The target is a thioredoxin domain-containing protein from Alphaproteobacteria.

Target sequence: MKKEILLSLALMLATFTPANAQDAGIPTAEREKIERVITEYIIANPELVEAALIELNRRRTVAKMLPTIDVYRSYLERDPKAGVMGNPDGDVTLVEFFDYRCGYCKRHFSEVRKLVEDDGNIRWVLRHYPVLDRQDEPPVSRLAARAGEAAVLQGKFSEFHVALMTSRGALSEQRIYDLASSVGLNVKTLKADMSTKILEKRIVNSLAVGQDIGFTGTPGYIIGEDVVLGAAGLDRMKEAVKRARAATKEVSR

Starting minibinder sequence: MSRLEKFAEKLSEKLKDKYKIEYKISGDGKEIRVIAYTKDNNKKAYLTLENEDDDDVFLVNGGFLYKEYDEEDIEVKKELFELALDFVEE

Backbone model:
Amino acid sequence: MKKEILLSLALMLATFTPANAQDAGIPTAEREKIERVITEYIIANPELVEAALIELNRRRTVAKMLPTIDVYRSYLERDPKAGVMGNPDGDVTLVEFFDYRCGYCKRHFSEVRKLVEDDGNIRWVLRHYPVLDRQDEPPVSRLAARAGEAAVLQGKFSEFHVALMTSRGALSEQRIYDLASSVGLNVKTLKADMSTKILEKRIVNSLAVGQDIGFTGTPGYIIGEDVVLGAAGLDRMKEAVKRARAATKEVSR
Amino acid sequence: MSRLEKFAEKLSEKLKDKYKIEYKISGDGKEIRVIAYTKDNNKKAYLTLENEDDDDVFLVNGGFLYKEYDEEDIEVKKELFELALDFVEE
Repeated sequence: MKKEILLSLALMLATFTPANAQDAGIPTAEREKIERVITEYIIANPELVEAALIELNRRRTVAKMLPTIDVYRSYLERDPKAGVMGNPDGDVTLVEFFDYRCGYCKRHFSEVRKLVEDDGNIRWVLRHYPVLDRQDEPPVSRLAARAGEAAVLQGKFSEFHVALMTSRGALSEQRIYDLASSVGLNVKTLKADMSTKILEKRIVNSLAVGQDIGFTGTPGYIIGEDVVLGAAGLDRMKEAVKRARAATKEVSR
Repeated sequence: MSRLEKFAEKLSEKLKDKYKIEYKISGDGKEIRVIAYTKDNNKKAYLTLENEDDDDVFLVNGGFLYKEYDEEDIEVKKELFELALDFVEE
């Protein structure tokens, strides 16, 4: 009885010792086992560390782009002269920077189109980024971009964009005109519009904006406060749409 | 008066109640840098526009004067860009 009371008092006095619970403890054998398992796992799977560093660098890159995106947001999302697909009145805007010669853009197109169609409330704004032309080749990316702008003037951008993005084989000037004809564009008018200074200015401005944001390639997607670089999986884009929609509803109530 | 000088005057007149506007035109007359400062002179943003000889093509280029910038810096650059875009696409 008295011995047990003294042990209880000793235990109560011992509780005042720890400045924090972690320092009070002598490392247990269990803690040492856990630390060894973690260390062995990391050493055995160094690719996880590499993947984490790649993701960290991606996050830093995106964070640097966002202030400049905010500068251009009205132009990026609501330019009345831009090519638009999906729902023009959608509650989320998906901005895509693309090049008609970009293989990733073309391969990813069907997945992005399905995402937009299944949602039904996405405004899909297409921004030209013709960066694949080489100095010693015909400037087919720039030419296709001007043709896309001209298709807006005839009210057939969506049909023409689909034709270009789903076509196979090397793109050429003649192929551009053949695809335009196949969707009912007036090719004579298209060529005339493509040669105007105003359409050239629109392409130059789109390039300048994309470069100022920091896009180094295509495709690039802007969805609210999210940026998706390259042909990332649909899950990242779906999550970006969810976040952007949630943010829009909070502002509007 | 050059097209770049007309733009700088239009910009200064439209923004004079909000910002102090400075601009510099390059020696060859092809480039203008426009700098907007808040009234307390803490500065905030700039744009660089180009006009190549009789060509109406402008390159929209810009930045922030400081490495660290805030929502006011972003708003200044946005207003400069939107006015510049209206001017270029006129």

All structures and changes in binding described here are computed, not measured.

## Mutant 1

Q: What does N41G+N61Q+G63V do to the starting binder?

A: Predicted binding is reduced. None of these binder residues touches the target steadily beforehand, and the mutant has no reliable pose, so contacts cannot explain the result.

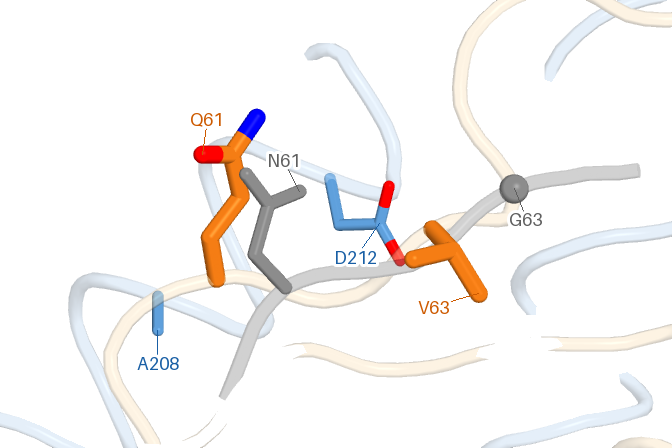
G63V and N61Q near target Ala208 and Asp212, with old side chains gray, new ones orange and target residues blue. Dashes in these pictures mark polar contacts in a single prediction; the description keeps to bonds found in a majority of the models.

## Mutant 2

Q: How does G62M+K77E fare?

A: It reduces predicted binding. In the parent sequence, Gly62 grazes target Asp212, while Lys77, on helix 2, rests against target Val71 and forms a salt bridge with Asp212. Glutamate could repel that aspartate, and methionine could crowd it, but no dependable pose emerges to confirm either.

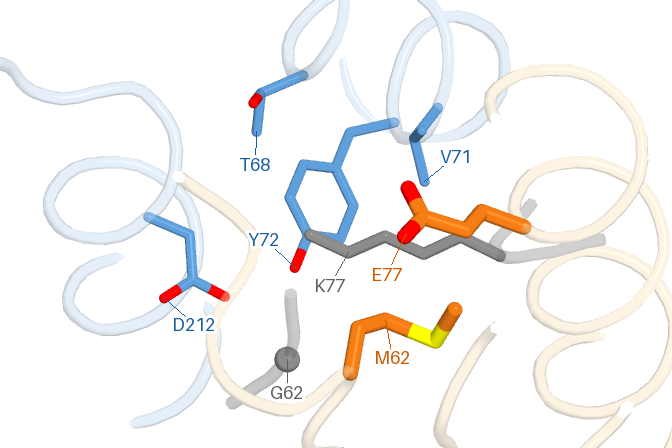
K77E and G62M with target Thr68, Val71, Tyr72 and Asp212.

## Mutant 3

Q: What follows from V60K+K78R+V88I?

A: Predicted binding is improved, and this becomes the parent sequence. On helix 2, Arg78 keeps the contact with target Val71 and adds a hydrogen bond to the backbone of target Asp70. The larger Ile88 keeps its backbone hydrogen bond to target Lys201 and now also leans against it. Lys60, like the valine before it, only brushes target Ala208. The closer fit along the helix may explain the gain.

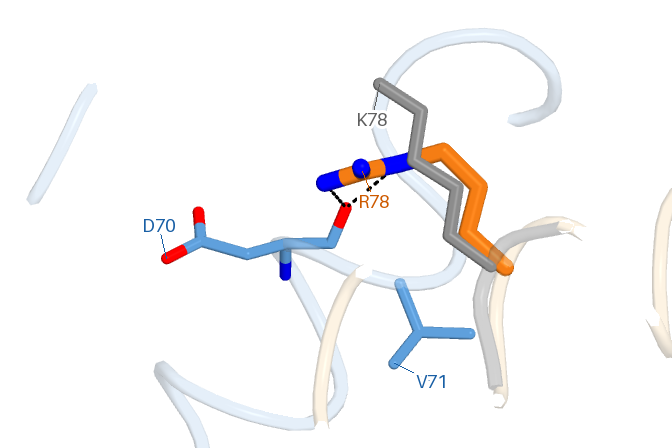
K78R with target Asp70 and Val71.

## Mutant 4

Q: Does T48N+R78K make a difference?

A: Predicted binding is essentially unchanged, and the parent sequence stays. Lys78 still meets target Val71 but loses the hydrogen bond to Asp70, suggesting that this bond is dispensable. Binder position 48 has no steady target contact either way.

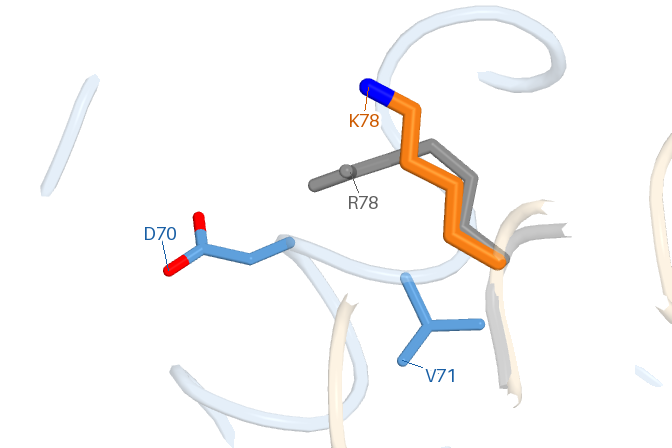
R78K with target Asp70 and Val71.

## Mutant 5

Q: What about T48N+K77Y+E79D?

A: This mutant has reduced predicted binding. Tyr77 keeps the contact with target Val71 and hydrogen-bonds to target Tyr72 and Asp212, but a neutral side chain cannot preserve the salt bridge, which may be the cost. Binder positions 48 and 79 stay off the interface.

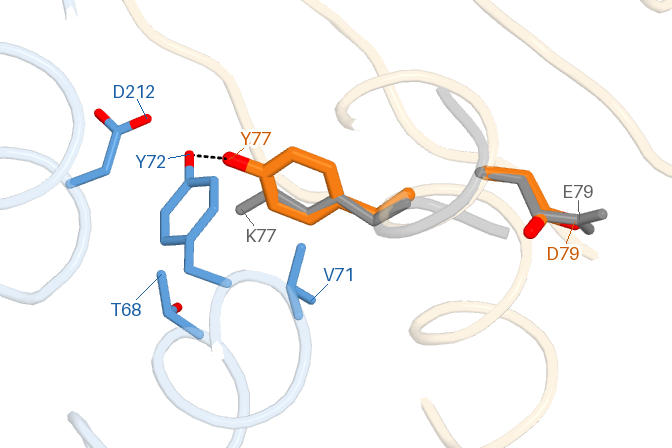
K77Y and E79D with target Thr68, Val71, Tyr72 and Asp212.

## Mutant 6

Q: Where does E52D+N61Q+Y69L lead?

A: To improved predicted binding and a new parent sequence. Asp52, on strand 3, forms a salt bridge with target Lys197 that the glutamate did not, and binder Asp54 joins in. Surrounding this lysine with acidic groups plausibly helps. Loop residue Leu69 takes over the tyrosine's contact with target Pro67, while Gln61 makes no lasting contact.

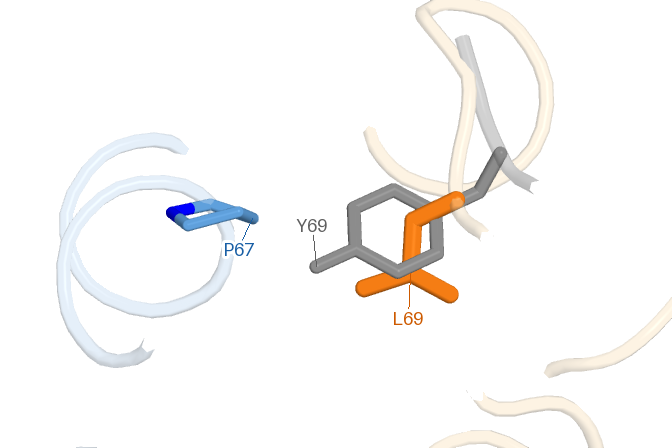
Y69L with target Pro67.

## Mutant 7

Q: What is the effect of D56E+V57N+L85A?

A: Predicted binding is greatly reduced. In the parent sequence, Asp56 on strand 4 forms salt bridges with target Lys197 and Lys201, Val57 skims Lys201, and Leu85 lies against target Tyr75. Glutamate may misplace the charge, and alanine offers less hydrophobic surface, but the mutant's pose is too uncertain to tell.

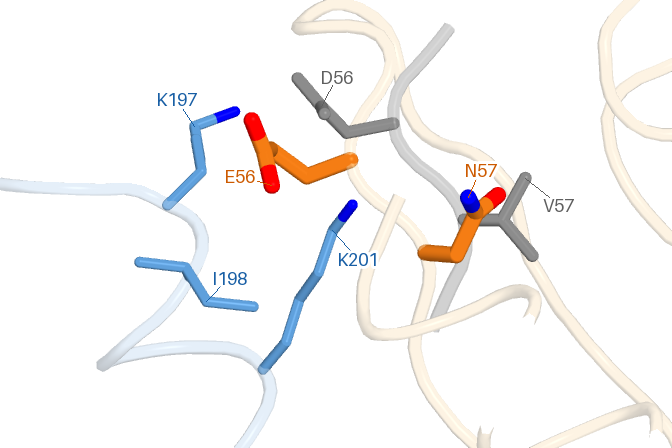
D56E and V57N, overlaid on the parent's pose, with target Lys197, Ile198 and Lys201.

## Mutant 8

Q: How does the binder respond to K16G+D53E?

A: Its predicted binding is improved, so both mutations are carried forward. Neither position, in helix 1 and a loop respectively, contacts the target steadily before or after. Elsewhere, binder Leu65 reaches target Asp212 and binder Phe64 leaves target Val71, which offers no clear explanation.

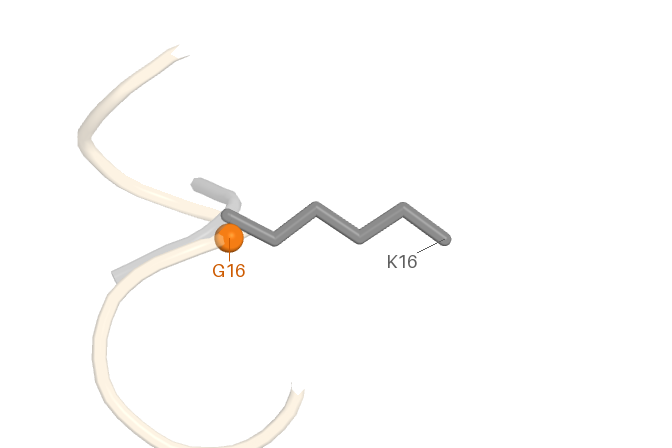
K16G, with no target residue close enough to draw.

## Mutant 9

Q: What happens with R3Y+F58L+L65I?

A: Predicted binding is sharply reduced. Phe58, on strand 4, spans target Glu200, Lys201 and Val204, whereas the smaller leucine misses Glu200. Ile65 loses the contact with target Asp212, and binder Ile88 no longer leans on Lys201. Tyr3 removes a positive charge near Lys201, but any benefit is apparently outweighed by the lost packing.

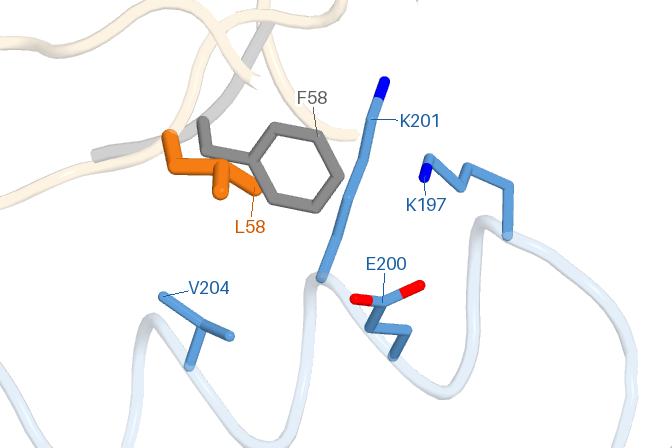
F58L with target Lys197, Glu200, Lys201 and Val204.

## Mutant 10

Q: And L69V+F81I?

A: Predicted binding is reduced by a wide margin. Val69 still touches target Pro67. On helix 2, Phe81 sits against target Tyr72, Tyr75 and Val209, while isoleucine reaches only Val71 and Tyr72. The binder shifts, and its Lys77 loses the salt bridge to Asp212. This hydrophobic patch probably suits a broad aromatic ring, though the mutation is not tested alone.

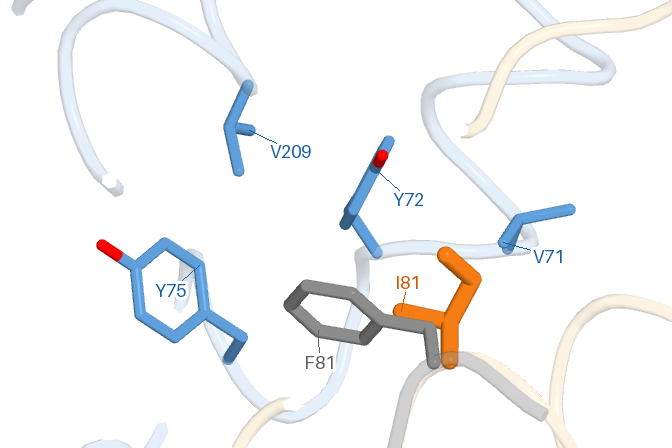
F81I with target Val71, Tyr72, Tyr75 and Val209.

## Mutant 11

Q: What comes of Y66T+E90S?

A: Improved predicted binding makes this the parent sequence. Neither loop position holds a target contact before or after, so the effect may be indirect. Nearby, binder Phe64 settles against target Pro67, Thr68 and Val71, while Leu65 leaves target Asp212.

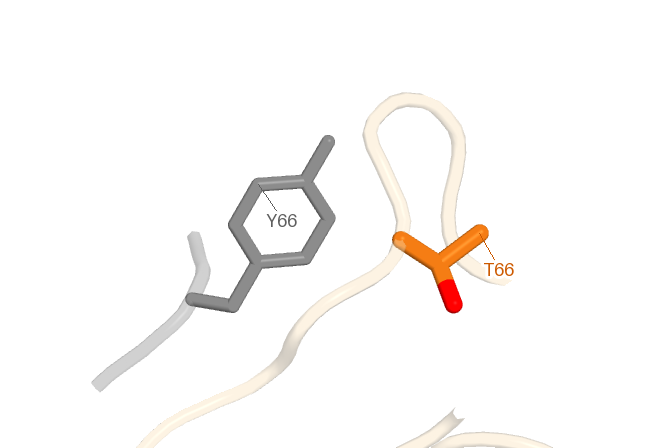
Y66T, with the old binder overlaid on the new pose and no target residue close enough to draw.

## Mutant 12

Q: How does K6L+N42S+G63V compare with the parent sequence?

A: Its predicted binding is strongly reduced. Binder positions 6 and 42 remain off the interface. Gly63, on strand 4, only grazes target Asp212. Val63 makes a backbone hydrogen bond to target Tyr72, but binder Phe64 loses Pro67 and Val71, and the Lys77 salt bridge breaks. A branched side chain may disturb how this strand sits.

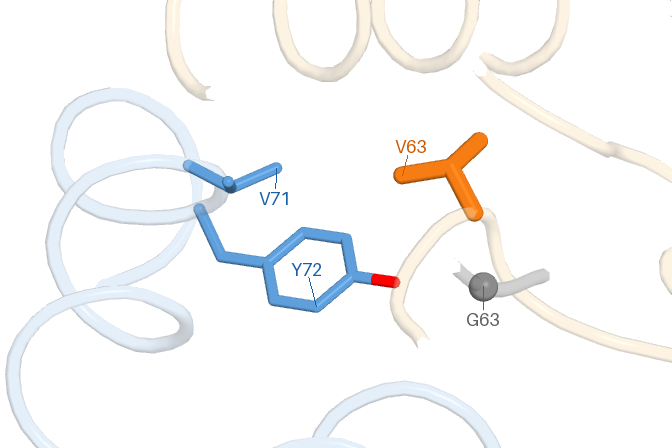
G63V, with the old binder overlaid on the new pose, beside target Val71 and Tyr72.

## Mutant 13

Q: What does R3E+G63V+L85V change?

A: Predicted binding is reduced. Glu3 removes the like charge near target Lys201 without forming a salt bridge. The shorter Val85 hardly reaches target Tyr75, which leucine rests against. Val63 brushes target Tyr72 and Asp212, and binder Phe64 again loses Pro67 as the Lys77 salt bridge breaks.

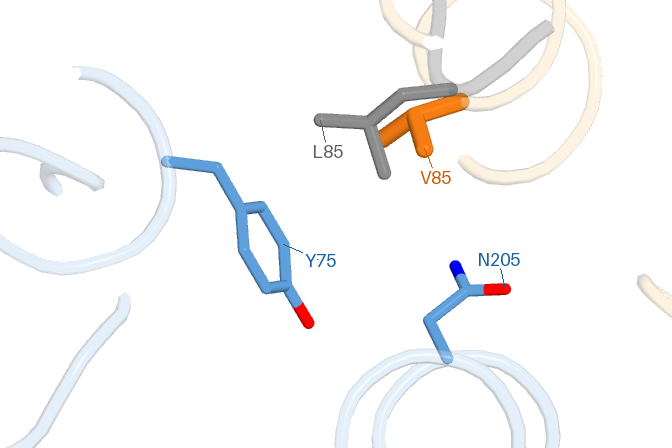
L85V with target Tyr75 and Asn205.

## Mutant 14

Q: What results from K67P+K77N?

A: The pair reduces predicted binding. Binder loop position 67 makes no steady contact as lysine or proline. Asn77 still touches target Val71 but, being short and neutral, loses the salt bridge to Asp212. Glutamate, tyrosine and asparagine here all accompany a decline, suggesting that the positive charge matters.

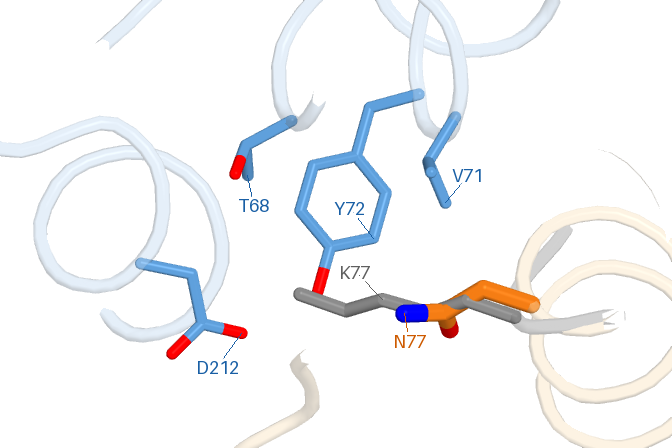
K77N with target Thr68, Val71, Tyr72 and Asp212.

## Mutant 15

Q: What does G63V+L85V do with Arg3 left in place?

A: Here too, predicted binding is reduced, so the decline in mutant 13 does not require R3E. Val63 makes a backbone hydrogen bond to target Tyr72, Val85 only skims target Tyr75, and binder Phe64 loses Pro67, Thr68 and Val71. Either mutation could be responsible.

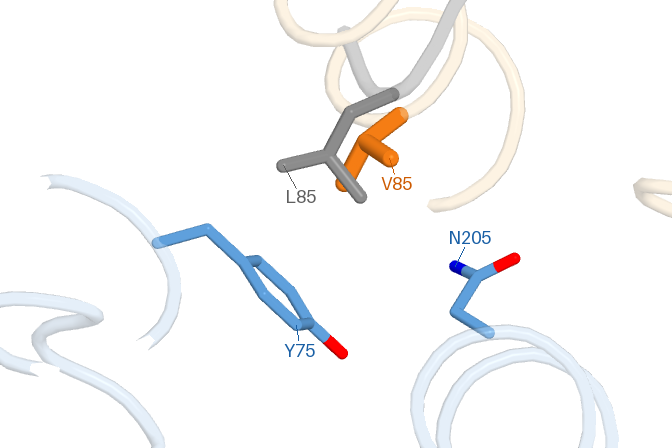
L85V with target Tyr75 and Asn205.

## What the predictions favor

Mutant 11 is the best overall, with greatly improved predicted binding over the start. It carries K16G+E52D+D53E+V60K+N61Q+Y66T+Y69L+K78R+V88I+E90S.

Final sequence: MSRLEKFAEKLSEKLGDKYKIEYKISGDGKEIRVIAYTKDNNKKAYLTLENDEDDDVFLKQGGFLTKELDEEDIEVKRELFELALDFIES

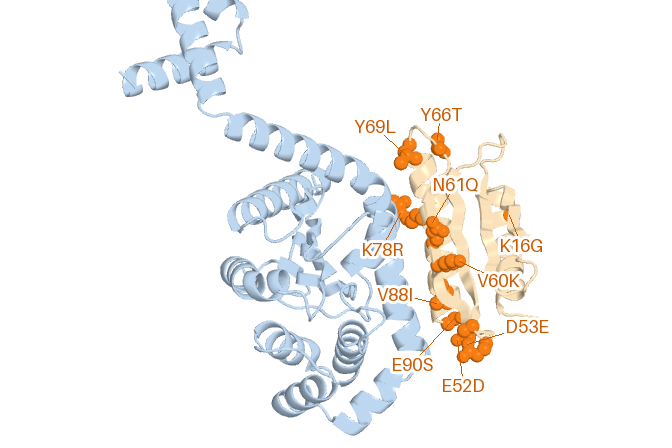
The final complex, with the target pale blue, the binder pale orange and side chains that differ from the start as orange spheres.

Because mutations come in groups, these preferences are inferences. The predictions favor large hydrophobic side chains on the binder: Phe81 and Leu85 against the target's Tyr72, Tyr75 and Val209 patch, Phe58 across Glu200, Lys201 and Val204, and Phe64 near Pro67 and Val71. Ile88 suits target Lys201, and either arginine or lysine serves at binder position 78.

They also favor complementary charges: binder Asp52, Asp54 and Asp56 facing target Lys197 and Lys201, Lys77 paired with Asp212, and the unmutated Glu89 with Arg202. They argue against shrinking binder residues 58, 81 or 85, removing the positive charge at 77, or replacing Gly63 with valine.